# An antibody Fv against a Mut7-C RNase domain protein

The target is a Mut7-C RNase domain-containing protein from Roseivirga, and the sequence used may be just one domain of it.

Target sequence: MRCSSGKIQYDSQQLAEDALIDQHIYKGFAEHQGPQNVYECRDCGYWHMTSKNAERLPRLQEMIDSGEMRKKQQASQWERRF

Starting antibody Fv: VH: EVQLQQSGAELVRPGALVKLSCKASGFPIIEYDAHWVKQRPEQGLEWIGWINPDTGATIYDPRFRGKASITADTSSNTAYLQLSSLTSEDAAVYYCATRVYLDGISRLYWGQGTTLTVSA VL: DIQMTQSPSSLFASLGGKVTITCKASQDIDKYVAWFQHKPGKGPRLLIHYASTLAPGIPSRFSGSGSGRDYSFSISNLEPEDIATYYCLQLYTSPTFGGGTKLEIK

Modelled complex:
Amino acid sequence: MRCSSGKIQYDSQQLAEDALIDQHIYKGFAEHQGPQNVYECRDCGYWHMTSKNAERLPRLQEMIDSGEMRKKQQASQWERRF
Amino acid sequence: EVQLQQSGAELVRPGALVKLSCKASGFPIIEYDAHWVKQRPEQGLEWIGWINPDTGATIYDPRFRGKASITADTSSNTAYLQLSSLTSEDAAVYYCATRVYLDGISRLYWGQGTTLTVSA
Amino acid sequence: DIQMTQSPSSLFASLGGKVTITCKASQDIDKYVAWFQHKPGKGPRLLIHYASTLAPGIPSRFSGSGSGRDYSFSISNLEPEDIATYYCLQLYTSPTFGGGTKLEIK
């Protein structure tokens, strides 16, 4: 019944995508580091993040291309510093 | 016990240079960033800049570029703020601050402040 | 450079009452705002960070809210020790304080 992958289970696609974006912001991942997309797991029916064999989440790509990811990573650093 | 102890009040003349100190105890400054903040009664608080004491890297508010210089001496566990070409606009209370992570708890600590007076 | 416009500049309020202070950022700062209490002779005290999260040890009568450019900070059930000047601070870029709000209690 439980997912054999051991991965964190997200109740929806949106929750998994939000968590992925948040992780990139807080961890300060470079463009190709960290999870790149989300998928619905056939085994458990929940959503997971993945860093392998995945096309990059369009929202993540848009944030990287626009420079918004870098801005948010810097903001996260200031918030933790202060 | 974590503490930031700042140097005593300064009375200086216009055009002079002053170096204020902020000595840390209870934690090593090399592991934590430091900030300097200016406080004037009618203008409130202004962030001056930040230093990473491990690397010596600094970032300043544009209004303080050329005015302020932040340094750290990890062997004395002390951060410094140097102010040059002093004017009456520099008369203020100056605070140092550090966010310290100890025993699973992150807290922002402040020094007691240093009063700088600039005599005409 | 992000400007923080804080209002009002001063307040009078009654013990047990409630006050609300606002800060407007010159651009969207995505909730990267903190609120500080400052009393003479002491360093500023962090009350709220990330717009609405209480700092450790801060009573729940302090609160914050907002998004985008518009942020609010409130104190309910006012106590004598709340006499202070309050500041917002944006942390989306290099930090910028608001102009402050001096709170006096009758």

The site lies mainly on a helical stretch from Lys71 to Arg81, followed by Phe82 at the end of the target chain. Antibody numbering runs sequentially along each chain. All structures and outcomes here are computed, and none has been checked by experiment. Each candidate is built from and compared with the reference, the best design so far.

## The helix face and its aromatic end

What follows from heavy-chain L102F with light-chain Y92N? Leu102 in CDR-H3 has no lasting contact with the target, while Tyr92 in CDR-L3 rests against the target's Ala75.

The calculation strongly disfavors this candidate and finds no reliable binding arrangement. A small, polar asparagine may cover Ala75 poorly, but the bulkier Phe102 could also be responsible.

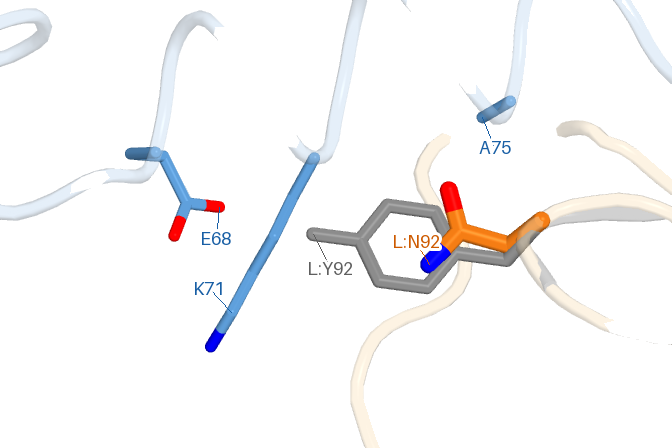
Light-chain Y92N, overlaid on the reference pose near target Glu68, Lys71 and Ala75, with the old side chain gray, the new one orange and target residues blue. Only one of the repeated predictions is pictured each time, with dashes for its possible hydrogen bonds; only those that persist from model to model count as bonds in the text.

How does heavy-chain H35F fare? His35 in CDR-H1 lies against the target's Trp78 and Phe82.

Computed binding is essentially unchanged, and the reference stays. Phe35 touches only Phe82, which loses its contacts with heavy-chain Trp47 and Trp110 and light-chain Phe36. The larger ring seems to rearrange the pocket without a net gain.

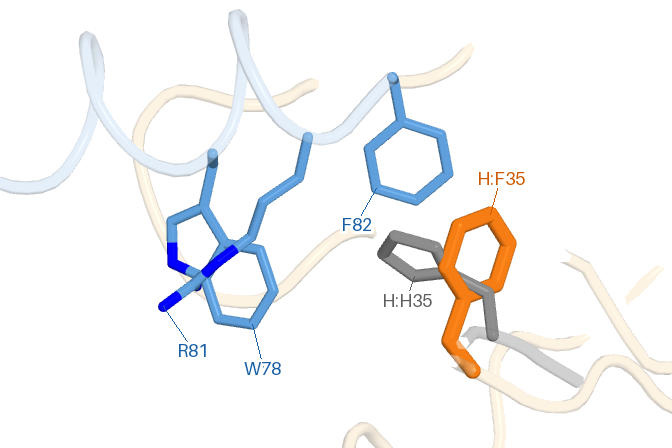
Heavy-chain H35F with target Trp78, Arg81 and Phe82.

What about light-chain D30L/L91T? Asp30 in CDR-L1 forms a salt bridge with the target's Lys72, and Leu91 in CDR-L3 sits against its Trp78, Glu79 and Phe82.

Predicted affinity decreases sharply, and the complex cannot be modelled with confidence. Leucine cannot form the salt bridge, and threonine offers the aromatic rings less nonpolar surface. Either loss could matter.

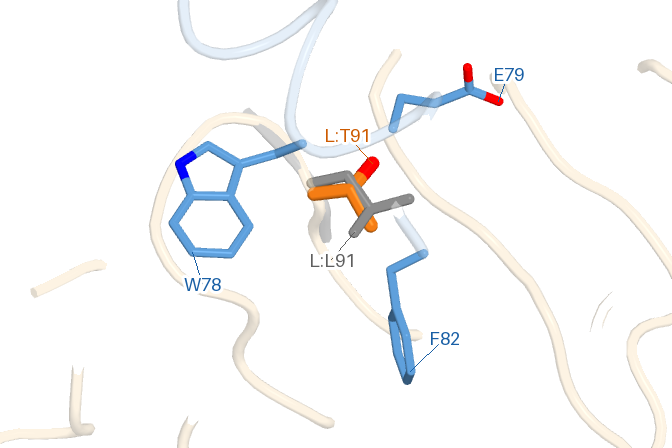
Light-chain L91T with target Trp78, Glu79 and Phe82.

What does heavy-chain D33S do? Asp33 in CDR-H1 forms a salt bridge with the target's Arg81.

This candidate is predicted to bind better and becomes the reference. Ser33 makes no persistent target contact, while light-chain Tyr50 now meets the target's Glu79. Perhaps the salt bridge does not repay the cost of stripping water from the aspartate, or a smaller side chain lets the helix settle differently.

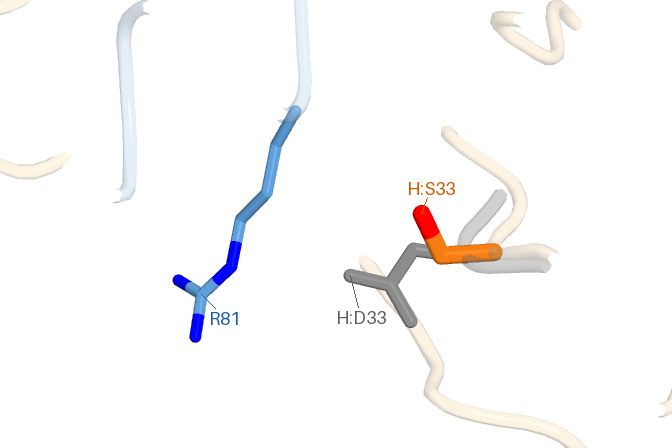
Heavy-chain D33S with target Arg81.

## The light-chain loops and the pocket around Phe82

With Ser33 in place, how does light-chain Y32R/L91T compare? Tyr32 in CDR-L1 covers the target's Ala75 and Glu79, and Leu91 still contacts Trp78, Glu79 and Phe82.

Computed binding drops steeply, leaving no dependable structure. Arginine could in principle pair with Glu79, but it gives up a flat packing surface. L91T appears in both this and an earlier disfavored pair, which makes it a suspect without isolating it.

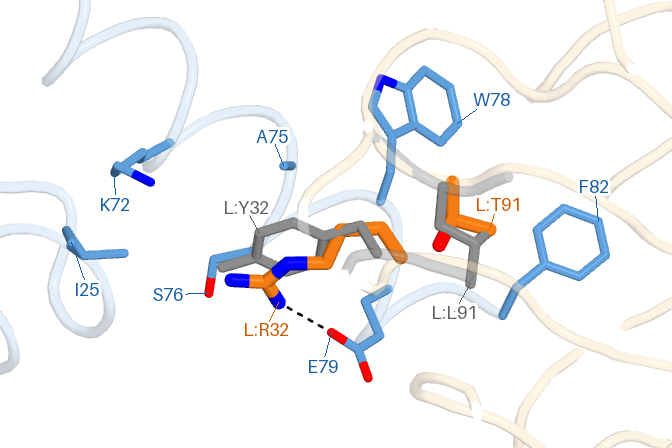
Light-chain Y32R/L91T with target Ile25, Lys72, Ala75, Ser76, Trp78, Glu79 and Phe82.

What is the effect of light-chain T93L/S94M? In the reference, both CDR-L3 residues only graze the target's Trp78.

The pair is predicted to destabilize the complex. Leu93 brushes Gln74 and Trp78, and Met94 remains at the margin of Trp78. The larger hydrophobic side chains apparently find nothing to fill, though these faint contacts do not explain the decline.

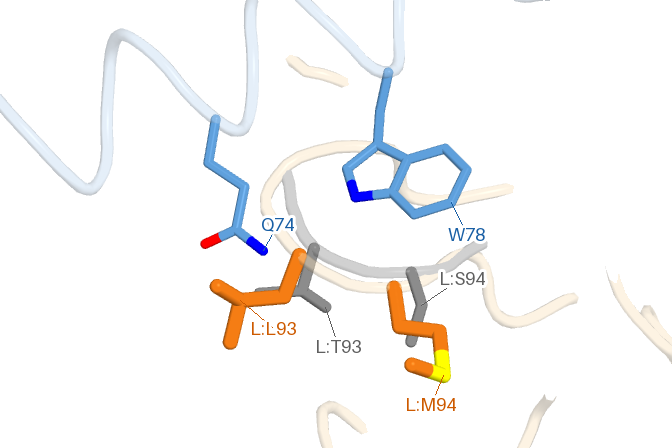
Light-chain T93L/S94M with target Gln74 and Trp78.

Where does light-chain D30E/L89H lead? Asp30 pairs with the target's Lys72, and Leu89 in CDR-L3 lines the pocket holding its Phe82.

The candidate is predicted to bind far worse, and its placement on the target is uncertain. Glutamate keeps the charge, so a polar histidine beside Phe82 seems the likelier cause, although the longer acid may also fit badly.

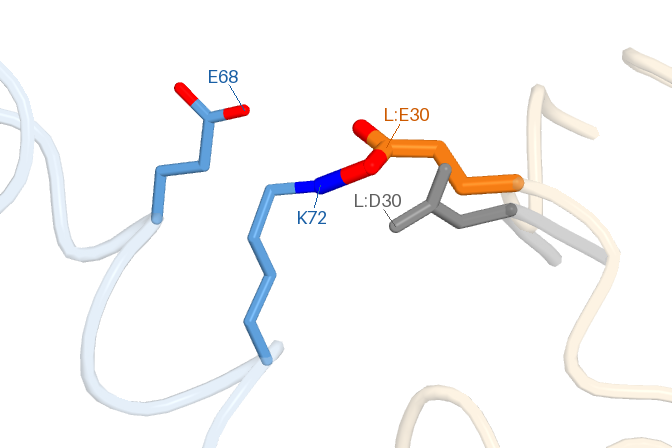
Light-chain D30E with target Glu68 and Lys72.

How does the complex respond to heavy-chain R99E with light-chain P95L? Arg99 in CDR-H3 lies along the target's Arg81 and Phe82 and hydrogen bonds to the Phe82 backbone. Pro95 in CDR-L3 touches Trp78 and Phe82.

Predicted affinity falls greatly, with no trustworthy model of the complex. Glutamate cannot donate that hydrogen bond and may be repelled by the carboxylate that ends the modelled target chain. Losing the proline could also reshape CDR-L3.

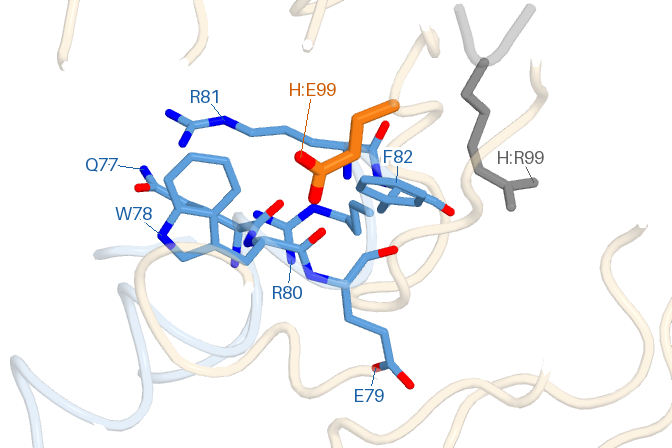
Heavy-chain R99E, overlaid on the reference pose, with target residues Gln77 through Phe82.

## CDR-L2 and the target's Glu79

What comes of light-chain D30Q/Y50I? Asp30 makes its salt bridge with the target's Lys72, while Tyr50 in CDR-L2 leans on Glu79 and forms a backbone hydrogen bond with it.

Computed binding goes down. Gln30 reaches Lys72 with a hydrogen bond in place of the salt bridge, and Ile50 touches Glu79 without hydrogen bonding. Weaker polar interactions at either position could account for the result.

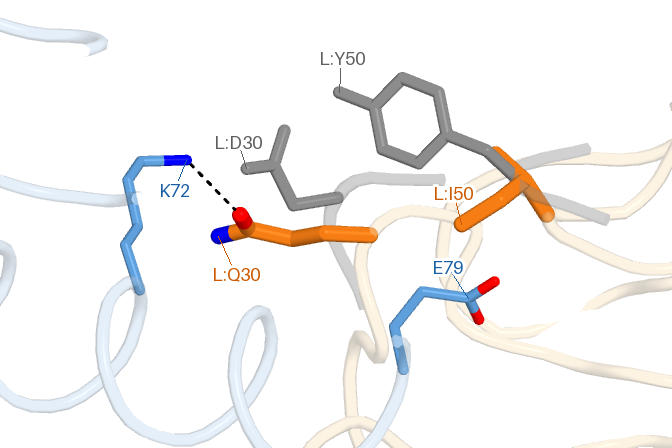
Light-chain D30Q/Y50I with target Lys72 and Glu79.

What happens with light-chain Y50D alone? The tyrosine being replaced is the same one that contacts and hydrogen bonds to the target's Glu79.

This change is predicted to destabilize the complex severely, and no convincing arrangement emerges. Here a single change carries the blame. The probable reason is repulsion between two neighboring carboxylates, compounded by the loss of the ring.

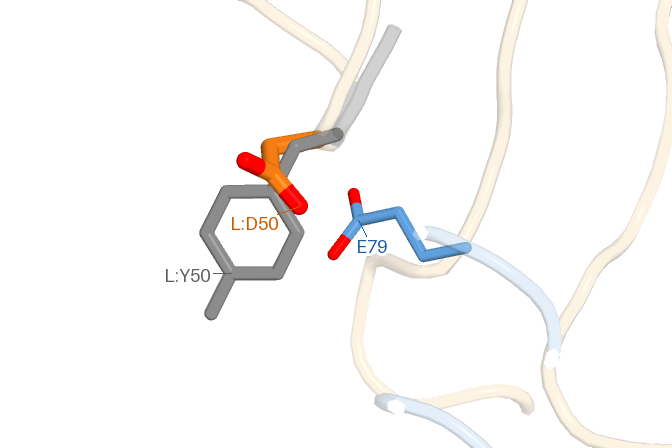
Light-chain Y50D with target Glu79.

And light-chain Y50N/Y92N? These tyrosines contact the target's Glu79 and Ala75, respectively.

The pair is heavily disfavored by the calculation, which cannot settle on a bound structure. Asparagine carries no charge, so lost aromatic surface is a more plausible explanation than repulsion. Both candidates containing Y92N fare poorly, but each includes another change.

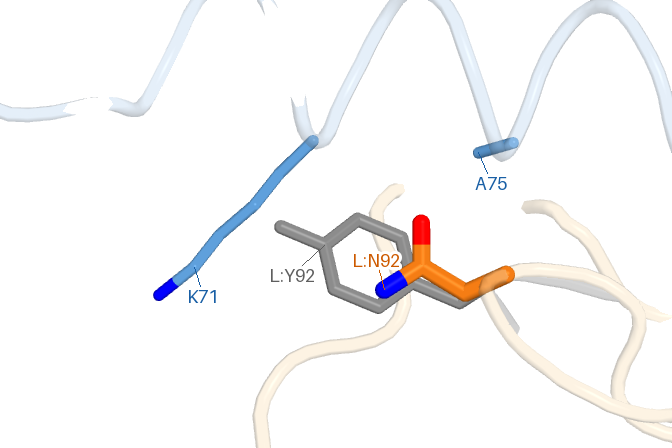
Light-chain Y92N, overlaid on the reference pose, with target Lys71 and Ala75.

What results from heavy-chain R99K with light-chain Y50H? Arg99 contacts the target's Arg81 and Phe82 and bonds to the Phe82 backbone, while Tyr50 engages Glu79.

Predicted affinity increases, and both changes enter the reference. Lys99 preserves the arginine's contacts, although heavy-chain Leu108 and Trp110 no longer touch Phe82. His50 keeps the interactions with Glu79 and adds a side-chain hydrogen bond. A compact ring that can donate to the carboxylate plausibly helps, but the credit cannot be divided between the changes.

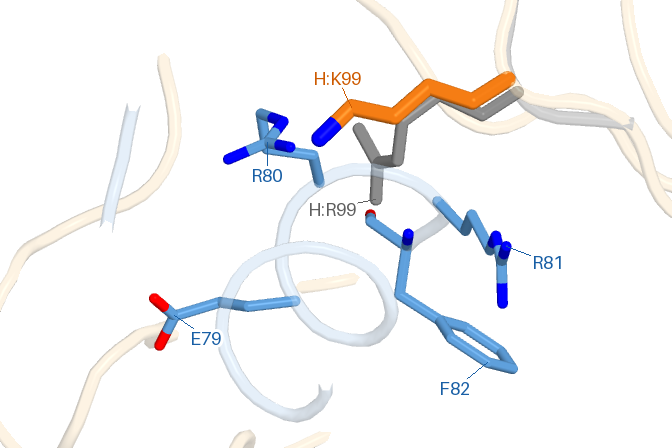
Heavy-chain R99K with target Glu79, Arg80, Arg81 and Phe82.

## Along the helix from Lys71 to Phe82

On this background, what does light-chain Y92F/S94P do? Tyr92 rests on the target's Ala75, and Ser94 just skims Trp78.

The calculation favors this candidate, making it the reference. Phe92 spreads across the target's Lys71, Lys72 and Ala75, while Pro94 has no consistent target contact. Light-chain Thr93 gains a hydrogen bond to Trp78, light-chain Asp30 adds packing against Lys72, and heavy-chain His35 gains contact with Trp78. Phenylalanine may suit the nonpolar stems of the lysines, and proline may stiffen the loop in a useful shape.

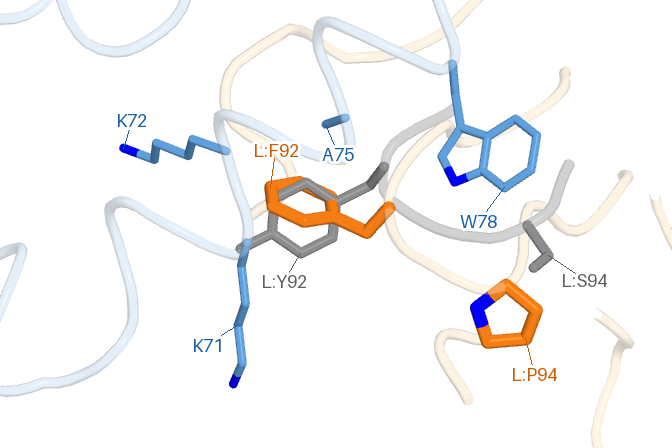
Light-chain Y92F/S94P with target Lys71, Lys72, Ala75 and Trp78.

How does heavy-chain K99E with light-chain F92Y compare? Lys99 touches the target's Arg81 and Phe82 and bonds to the Phe82 backbone, while Phe92 covers Lys71, Lys72 and Ala75.

Computed binding goes down a long way, and the bound geometry is unresolved. Earlier references accommodate Tyr92, so suspicion falls mainly on Glu99, which again puts a negative charge where a donor meets the target's end.

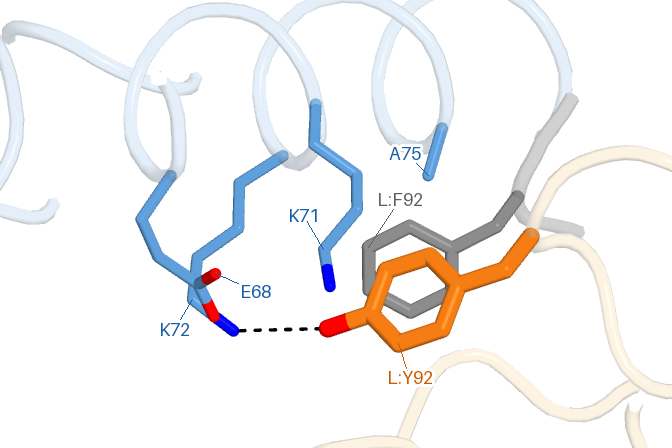
Light-chain F92Y with target Glu68, Lys71, Lys72 and Ala75.

What if heavy-chain K99R and light-chain H50Y restore the starting residues at those positions? Lys99 holds the target's Arg81 and Phe82, and His50 touches and hydrogen bonds to Glu79.

The candidate is predicted to bind much worse, with no credible docking. The direction agrees with the earlier gain from the opposite changes, but the contacts do not explain the size of the loss. The larger residues may be harder to accommodate alongside light-chain Phe92 and Pro94.

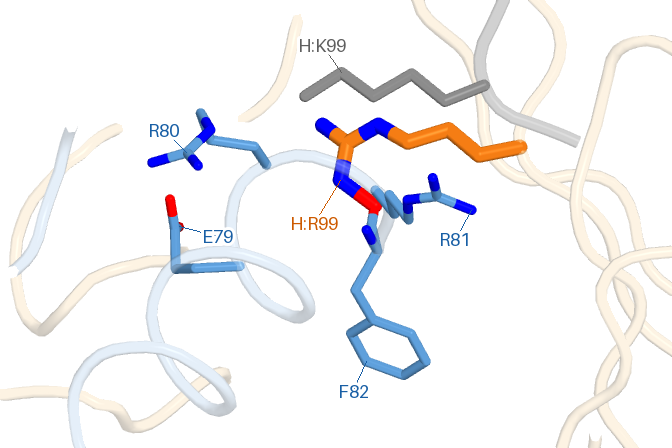
Heavy-chain K99R with target Glu79, Arg80, Arg81 and Phe82.

What about heavy-chain I59V with light-chain K31R? Ile59 in CDR-H2 sits against the target's Trp78, and Lys31 in CDR-L1 makes only glancing contact with Glu79.

Predicted affinity decreases drastically, and the model cannot place the antibody reliably. Valine may leave a gap beside Trp78, or arginine may crowd its neighbors, but the contacts offer no clear reason for so large an effect from such conservative changes.

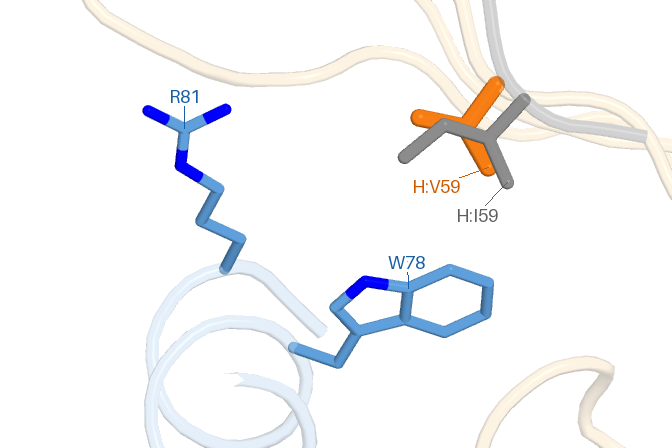
Heavy-chain I59V with target Trp78 and Arg81.

## What this target wants from a binder

The best design overall carries heavy-chain D33S/R99K and light-chain Y50H/Y92F/S94P. It is predicted to bind far better than the starting antibody, with moderate confidence in the modelled interface.

Final antibody Fv: VH: EVQLQQSGAELVRPGALVKLSCKASGFPIIEYSAHWVKQRPEQGLEWIGWINPDTGATIYDPRFRGKASITADTSSNTAYLQLSSLTSEDAAVYYCATKVYLDGISRLYWGQGTTLTVSA VL: DIQMTQSPSSLFASLGGKVTITCKASQDIDKYVAWFQHKPGKGPRLLIHHASTLAPGIPSRFSGSGSGRDYSFSISNLEPEDIATYYCLQLFTPPTFGGGTKLEIK

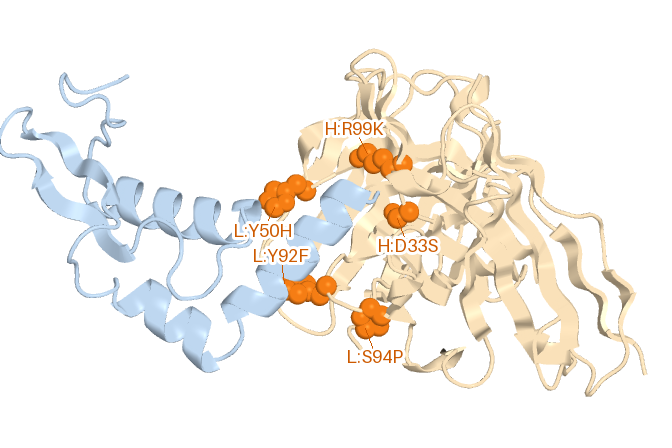
The whole final complex, with the target pale blue, the antibody pale orange and side chains that differ from the start as orange spheres.

The predictions favor a largely nonpolar cradle for the target's Trp78 and Phe82, formed by heavy-chain His35, Trp47, Trp50 and Ile59 and light-chain Leu89, Leu91 and Pro95. Light-chain Thr93 adds a hydrogen bond to Trp78, with proline beside it at 94. Further along the helix, they favor rings at light-chain 32 and 92 over Ala75, with Phe92 also reaching the lysines.

The preferred polar partners are light-chain Asp30 for the target's Lys72, light-chain His50 for Glu79, and heavy-chain Lys99 for the Phe82 backbone. At heavy-chain 33, a small neutral serine is favored over an aspartate paired with Arg81.

The clearest thing to avoid is aspartate at light-chain 50. Less certainly, since the changes come in pairs, the predictions also argue against glutamate at heavy-chain 99, polar replacements at light-chain 89, 91 and 92, and bulky hydrophobic side chains at light-chain 93 and 94.